Mutating a nanobody against a putative pterin-4-alpha-carbinolamine dehydratase

An exposed aspartate in a loop near the C-terminus is the landmark of this site on the putative pterin-4-alpha-carbinolamine dehydratase of Saccharicrinis carchari. The binder is a 124-residue nanobody, numbered sequentially rather than by an antibody scheme. All structures and binding effects here are computed, and none has been tested experimentally.

Target: MLKLRLLQPERSFFVLKSFCLSLIDAGVGLPFLTASIKTNIMKDLKKKHCVPCEGEAEPLNSLQINDYIKNISPEWKVIDNKKIRREFTLKDFKGSMAFINTIAPIAEEEDHHPDIHVYYKEVIIELTTHAIGGLSENDFILAAKIDDVDVSGL

Starting nanobody: QVQLQESGGGLVQAGGSLRLSCAASEHNDDIKLVGWFRQAPGKEREFVAAINWVGGSTYYADSVKGRFTISRDNAKRTQYLQMSSLKPEDTAVYYCAAGVLVVKGRNESYYNYWGQGTQVTVSS

Predicted structure:
């Protein structure tokens, strides 16, 4: 799939910064007016696509993180408001590798990649946006797509 | 190239049953996911059912749970959608599909190969 964001003038910090921070909710702090808007923006994260998040964008704050975490598996844990982590226990080493090989093309399509730690049948997935030193919507988008991996037979 | 062909569509009365079949033209070891989608006139195509090859897990849209059953016959390279207790709102063109990822399969973007569709009409 062509990632159209790569073909646009993505160096506009104002536009990229605003887009990465979710101008409607994340950047303005209008909590009482945004309940319905937040629901629409976060609806079905796995259908969204990651966008570039260049180095001057602000990470999500704790209120935004708390809203996003509700839209992915409760097994994801927030670590220091800077990353999210989920542990997977597969049937065996073959299961671990099958899980990772399913995630790999998803991450490549989004051009957003997890930190993956493999200990035999245990796989730990960590998501963060290194360029901004914290969490972005991309981390939650990819988490939602990872939640869609079918681990039941692995 | 894998070609998918649906069969078994037709006209049926409400409350009736119908079995759709989807045959693959050749074996493809990369296929891990098979599913069914449907499109009613004037609506967007929607997920119906999927079966994951690894472990045999099945997934259903809420609107068809308990009425539809997806299954696969590996020896025949054929998948089936058994539809029971059919309702007029089940009227649609039904598409079979196949994908290469080990996912739950509710999102149509996970499917690389698609059939041409077969019409199912449920009369009241």
């Amino acid at each position: 799939m062509l990632k159209l964001r790569l073909l646009q003038p993505e160096r506009s910090f104002f536009v990229l910064k605003s887009f990465c921070l979710s101008l409607i909710d994340a950047g303005v702090g209008l909590p009482f007016l945004t309940a319905s808007i937040k629901t629409n923006i976060m609806k079905d994260l796995k259908k969204k696509h990651c966008v570039p998040c260049e180095g001057e964008a602000e990470p999500l704050n704790s209120l935004q993180i708390n809203d996003y975490i509700k839209n992915i598996s409760p097994e994801w844990k927030v670590i220091d408001n800077k990353k999210i982590r989920r542990e997977f226990t597969l049937k065996d080493f073959k299961g671990s590798m099958a899980f990772i090989n399913t995630i790999a093309p998803i991450a490549e399509e989004e051009d957003h990649h997890p930190d993956i730690h493999v200990y035999y049948k245990e796989v730990i997935i960590e998501l963060t946006t290194h360029a901004i030193g914290g969490l972005s919507e991309n981390d939650f988008i990819l988490a939602a797509k990872i939640d869609d991996v079918d681990v039941s037979g692995l | 190239q894998v070609q998918l062909q649906e069969s078994g569509g037709g006209l049926v009365q409400a409350g009736g049953s119908l079995r759709l079949s989807c045959a693959a033209s050749e074996h493809n070891d990369d296929i891990k996911l098979v599913g069914w989608f449907r499109q009613a006139p004037g609506k967007e195509r929607e997920f119906v059912a999927a079966i994951n090859w690894v472990g045999g897990s099945t997934y259903y849209a809420d609107s068809v749970k308990g009425r539809f059953t997806i299954s696969r016959d590996n020896a025949k390279r054929t998948q089936y959608l058994q539809m029971s207790s059919l309702k007029p709102e089940d009227t649609a063109v039904y598409y079979c599909a196949a994908g290469v990822l080990v996912v739950k399969g509710r999102n149509e973007s996970y499917y690389n190969y698609w059939g041409q569709g077969t019409q199912v009409t449920v009369s009241s």

That aspartate is the target's Asp150, initially met by the nanobody's Asn52 and Tyr59 in CDR2 and Val102 and Lys104 in CDR3. Each round mutates the template, meaning the best design so far, and is compared with it.

Round 1, p.Ser109Tyr in CDR3, is predicted to weaken binding. The serine has no steady target contact, and the variant cannot be placed reliably, so contacts leave the loss unexplained.

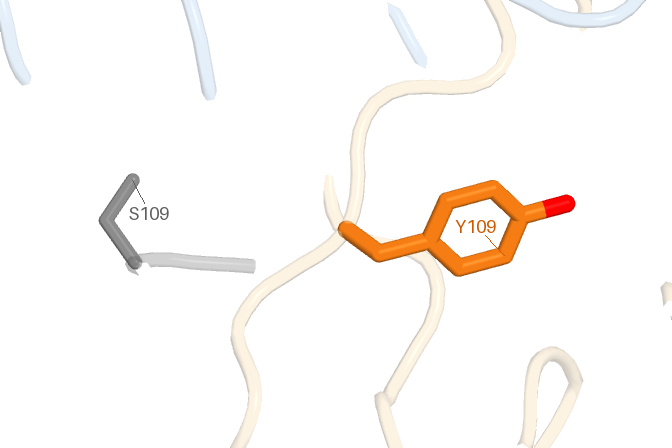
The p.Ser109Tyr variant on the earlier pose, with the old side chain gray, the new one orange and no target residue (blue in the close-ups) near enough to draw. Dashes in these pictures mark polar contacts in a single prediction; the text follows the consensus of the predictions, so the two can differ.

In round 2, with p.Asn52Lys, computed binding goes down. Asn52 rests against the target's Asp150, and lysine leaves the pose uncertain. Its charge looks complementary, but it may be too long for this spot.

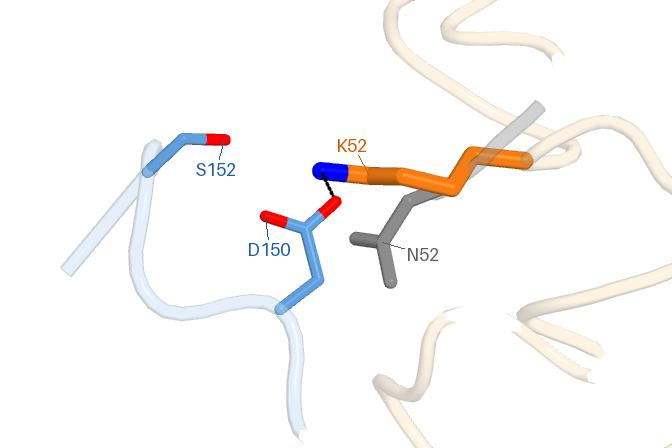
Here p.Asn52Lys appears with the target's Asp150 and Ser152.

Round 3 brings p.Asn107Lys in CDR3, and predicted affinity decreases. The asparagine only grazes the target's Lys46 and Lys47. No dependable pose emerges for the variant, perhaps because another positive charge repels those lysines.

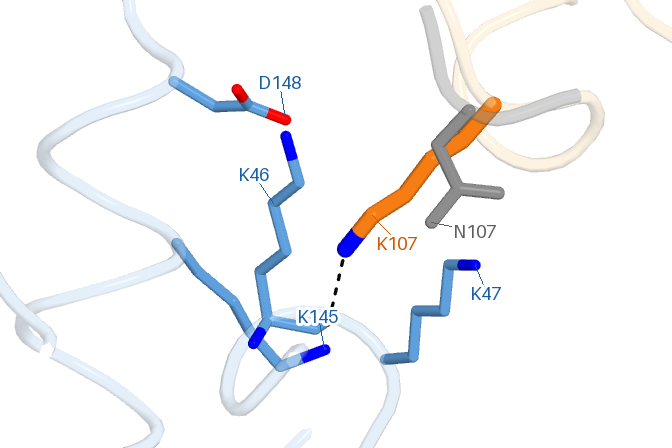
The p.Asn107Lys site with target residues Lys46, Lys47, Lys145 and Asp148.

Round 4, p.Val102Tyr, is computed to be unfavorable. The nanobody's Val102 makes a backbone-to-backbone hydrogen bond with the target's Asp150. Tyrosine yields no convincing complex, and its bulky ring may obstruct that close approach.

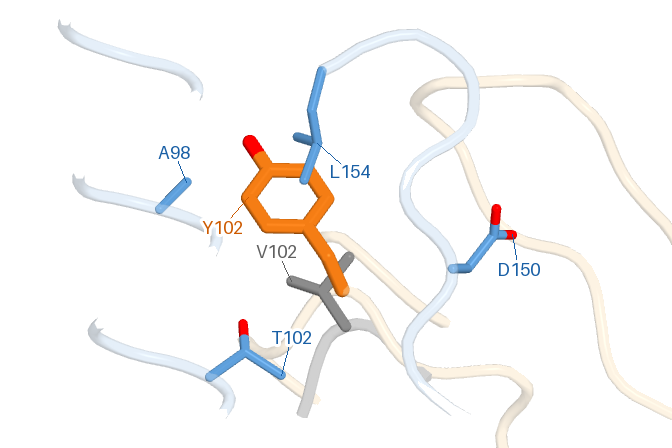
A view of p.Val102Tyr with the target's Ala98, Thr102, Asp150 and Leu154.

With p.Ser57Asn in round 5, the modelled interface improves. Serine in this CDR2 position hydrogen-bonds to the target's Ser152. Asparagine keeps that bond and also packs against and hydrogen-bonds to Asp150, plausibly because its amide reaches farther. The nanobody's Asn52 now bonds to Asp150 too, and its Val102 touches the target's Leu154. This becomes the template.

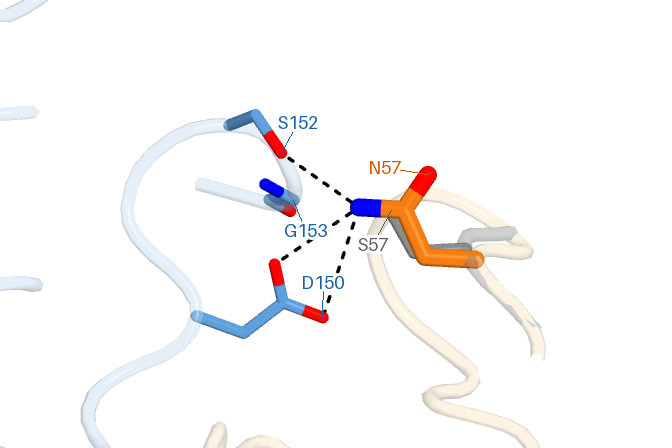
The p.Ser57Asn mutation beside the target's Asp150, Ser152 and Gly153.

Round 6 is p.Val102Pro, and computed binding goes down sharply. Valine supplies the backbone bond to the target's Asp150 and packing against Leu154, whereas the proline variant has no trustworthy pose. Proline restricts the backbone, which may not suit the loop in this template.

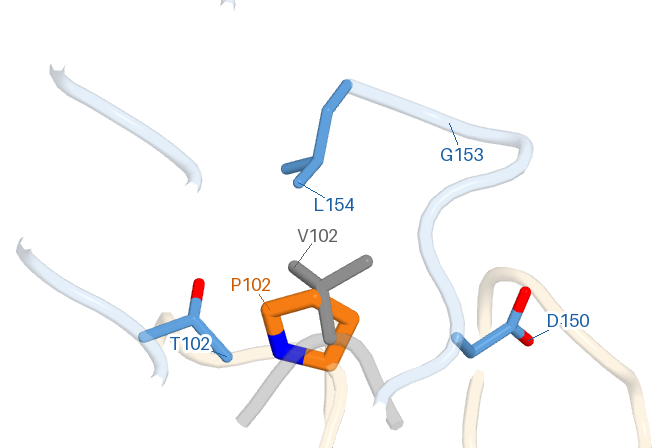
Shown is p.Val102Pro with the target's Thr102, Asp150, Gly153 and Leu154.

Round 7 combines p.Asn52Asp/p.Asn57Asp/p.Tyr110Trp and is predicted to weaken binding greatly. Both asparagines hydrogen-bond to the target's Asp150, and Tyr110 in CDR3 to its Asp148. The variant finds no reliable pose. Placing carboxylates beside Asp150 probably causes repulsion, but tryptophan also removes a hydroxyl, so the causes cannot be separated.

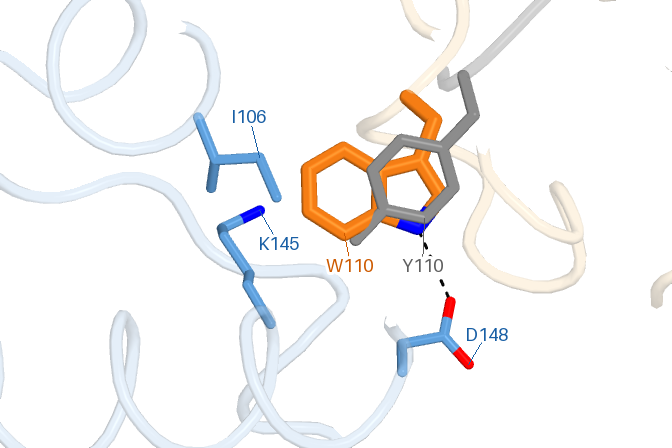
The p.Tyr110Trp mutation with the target's Ile106, Lys145 and Asp148.

For round 8, p.Tyr59Trp, predicted affinity increases. Tyrosine both hydrogen-bonds to and packs against the target's Asp150, while tryptophan only packs. The nanobody's Lys104 also stops packing on Asp150, and its Asn107 loses a bond to the target's Lys46 backbone. The broader ring may cover the surface better, though the contacts do not explain the gain. Trp59 joins the template.

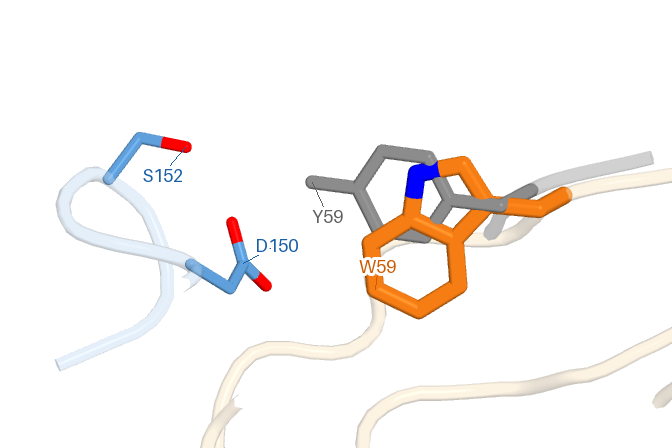
Here p.Tyr59Trp sits with the target's Asp150 and Ser152.

In round 9, p.Tyr110Phe, the modelled interface deteriorates markedly. Phenylalanine packs against the target's Ile106, Lys145 and Asp148 but cannot make tyrosine's hydrogen bond to Asp148. The nanobody's Gly105 backbone gains a hydrogen bond to Asp148, its Arg106 forms a salt bridge there, and its Lys104 packs on Asp150 again. These additions apparently cannot replace the hydroxyl.

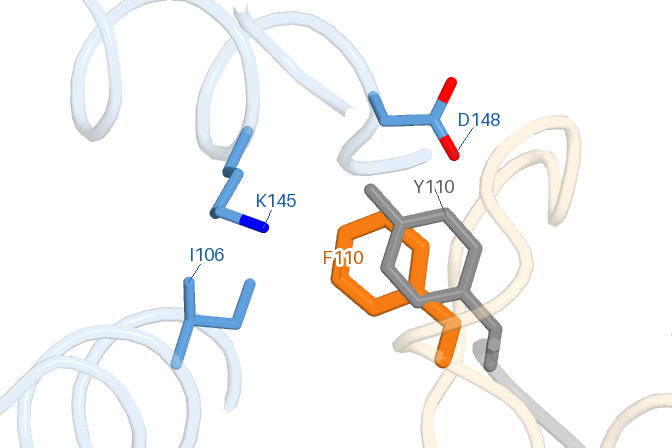
A close-up of p.Tyr110Phe with the target's Ile106, Lys145 and Asp148.

Round 10, p.Asn57Tyr, is computed to be strongly unfavorable. Asparagine links the target's Asp150 and Ser152, and with tyrosine the placement becomes uncertain. A large ring probably cannot reproduce that compact bridge.

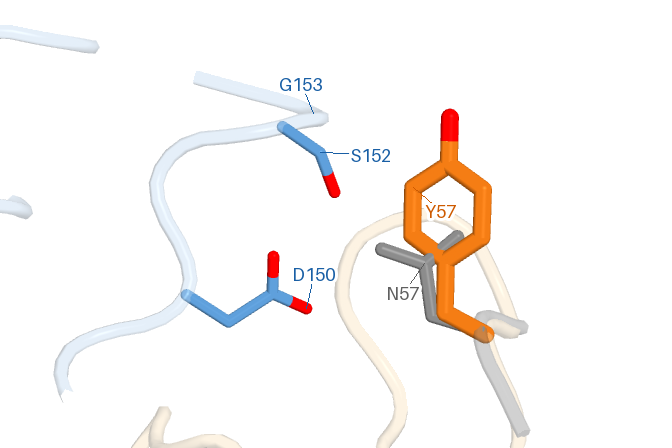
The p.Asn57Tyr site with the target's Asp150, Ser152 and Gly153.

Round 11 combines p.Trp53Leu/p.Val102Pro/p.Ser109Tyr, and computed binding goes up. Position 53 in CDR2 has no steady target contact before or after. Pro102 keeps the backbone bond to the target's Asp150 and packs on the target's Thr102 instead of Leu154. Tyr109, unlike serine, lies against the target's His49, Glu109, Glu110 and Lys145 and hydrogen-bonds to Glu110. The nanobody's Leu101 adds packing on the target's Pro105, and Lys104 and Asn107 recover the contacts lost in round 8.

The proline and tyrosine were each computed to be unfavorable alone on earlier templates, so their effects seem to depend on context. No single mutation can be credited, and all three enter the template.

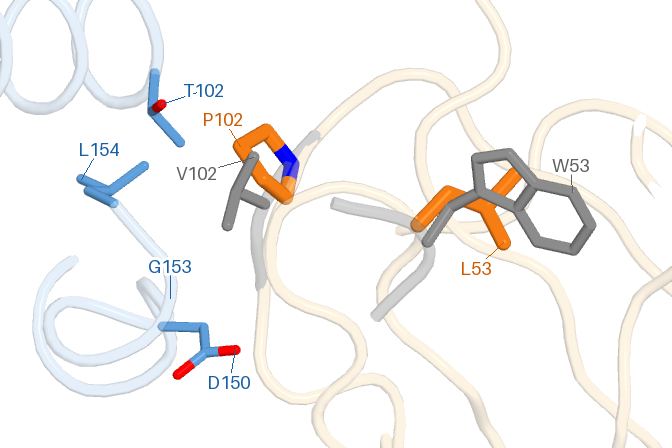
The p.Val102Pro and p.Trp53Leu mutations with the target's Thr102, Asp150, Gly153 and Leu154.

With p.Asn57Arg/p.Asn107Phe/p.Tyr110Lys in round 12, predicted affinity decreases steeply. The replaced residues hydrogen-bond to the target's Asp150 and Ser152, its Lys46 backbone, and its Asp148 and Lys145 backbone, respectively. The variant cannot be docked with confidence. Added positive charge seems a poor substitute for those bonds, although no mutation is isolated.

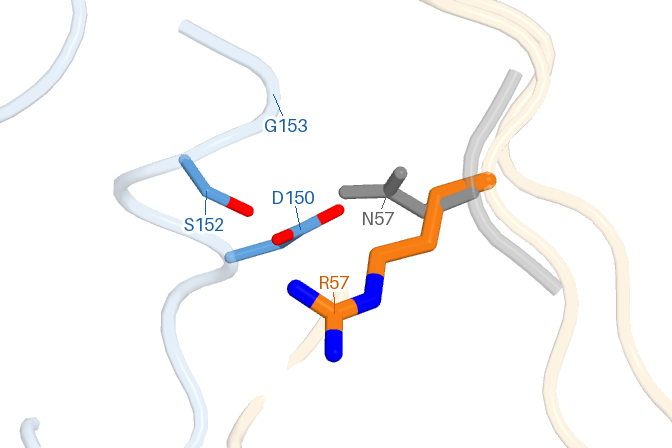
The variant's p.Asn57Arg laid onto the earlier pose, with the target's Asp150, Ser152 and Gly153.

Round 13, p.Leu101Glu in CDR3, is predicted to weaken binding substantially. Leucine packs against Thr102, Pro105 and Ile106 on a target helix, and glutamate gives no settled pose. Burying a charge against this largely nonpolar patch is likely costly.

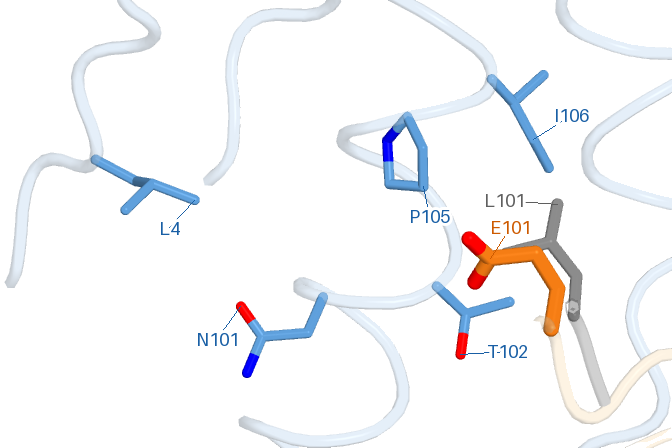
Here p.Leu101Glu is drawn with the target's Leu4, Asn101, Thr102, Pro105 and Ile106.

In round 14, p.Asn57Gln/p.Tyr109Leu/p.Tyr113Trp, computed binding goes down a long way. Glutamine lengthens the amide that bridges the target's Asp150 and Ser152, and leucine removes the ring and hydroxyl that meet its Glu110. Tyr113 in CDR3 has no steady target contact. With the new pose uncertain, any of these could contribute.

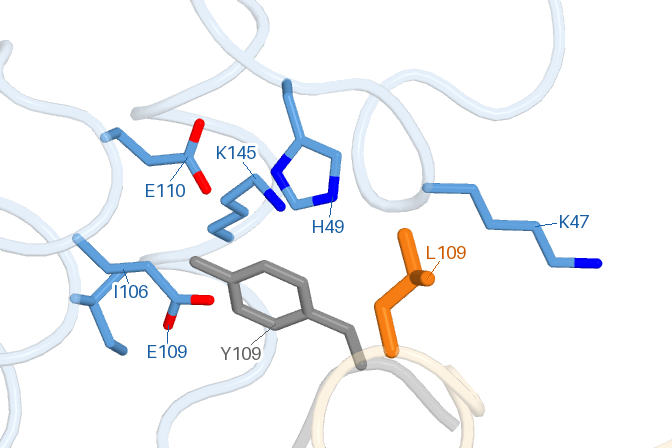
A view of p.Tyr109Leu with the target's Lys47, His49, Ile106, Glu109, Glu110 and Lys145.

Round 15, p.Asn52Gln/p.Leu101Phe/p.Asn112Ile, is computed to be highly unfavorable. Asn52 bonds to the target's Asp150 and Leu101 fits against its helix, while Asn112 in CDR3 makes no lasting contact. No reliable complex results. The larger side chains at 52 and 101 may fit poorly, but their effects are not separated.

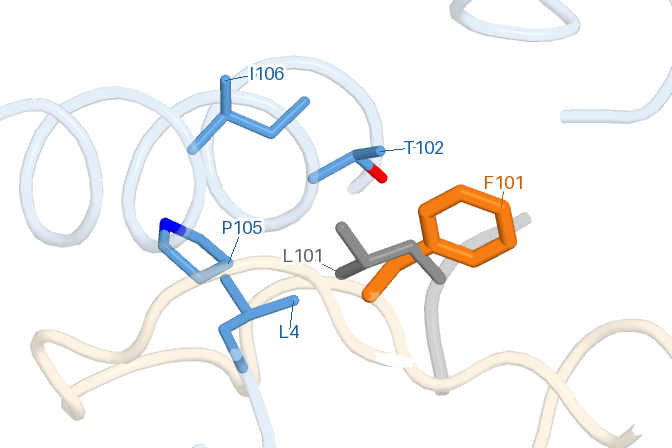
The variant's p.Leu101Phe laid onto the earlier pose, with the target's Leu4, Thr102, Pro105 and Ile106.

Round 16, p.Val34Thr in CDR1, leaves predicted affinity about the same. The two side chains are similar in shape and neither steadily contacts the target. The template keeps valine.

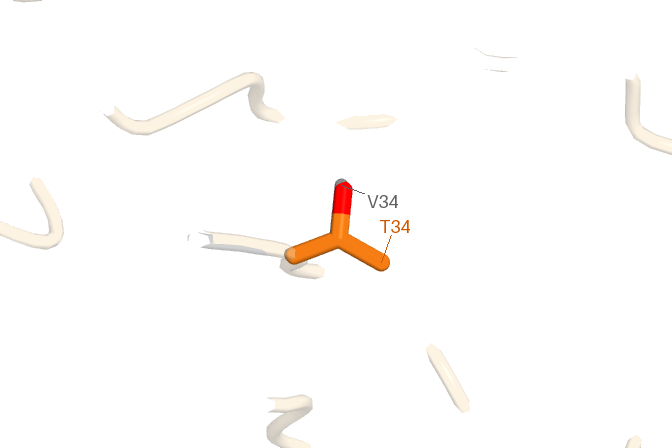
The p.Val34Thr site, with no target residue close enough to draw.

The best design overall comes from round 11 and carries p.Trp53Leu/p.Ser57Asn/p.Tyr59Trp/p.Val102Pro/p.Ser109Tyr. Its predicted binding is far better than the starting nanobody's, and its modelled interface is moderately confident.

Final nanobody: QVQLQESGGGLVQAGGSLRLSCAASEHNDDIKLVGWFRQAPGKEREFVAAINLVGGNTWYADSVKGRFTISRDNAKRTQYLQMSSLKPEDTAVYYCAAGVLPVKGRNEYYYNYWGQGTQVTVSS

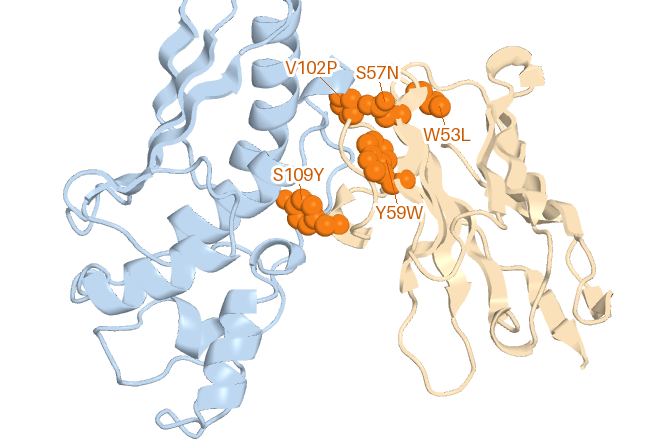
The whole final complex, with the target pale blue, the nanobody pale orange and side chains that differ from the start as orange spheres.

Around the target's Asp150 and Ser152, the predictions favor short, neutral amides at nanobody positions 52 and 57, with tryptophan at 59 packing on Asp150. In CDR3, they favor keeping the backbone bonds from 102 and 104 to the target's Asp150 and Asp148, Val103 against its Asp148 and Val149, and Asn107 by its Lys46 backbone. Nanobody position 101 suits leucine against the helix, and 110 suits tyrosine, whose hydroxyl can reach Asp148. Pro102 and Tyr109, the latter bonding to the target's Glu110, are favored only in combination, alongside Leu53.

The predictions argue against charge at nanobody position 101, lysine at 52 or 107, tyrosine at 57 or 102, and removing the hydroxyl at 110. Acidic or longer side chains in place of Asn52 and Asn57 also look risky, though much of that evidence comes from combined mutations.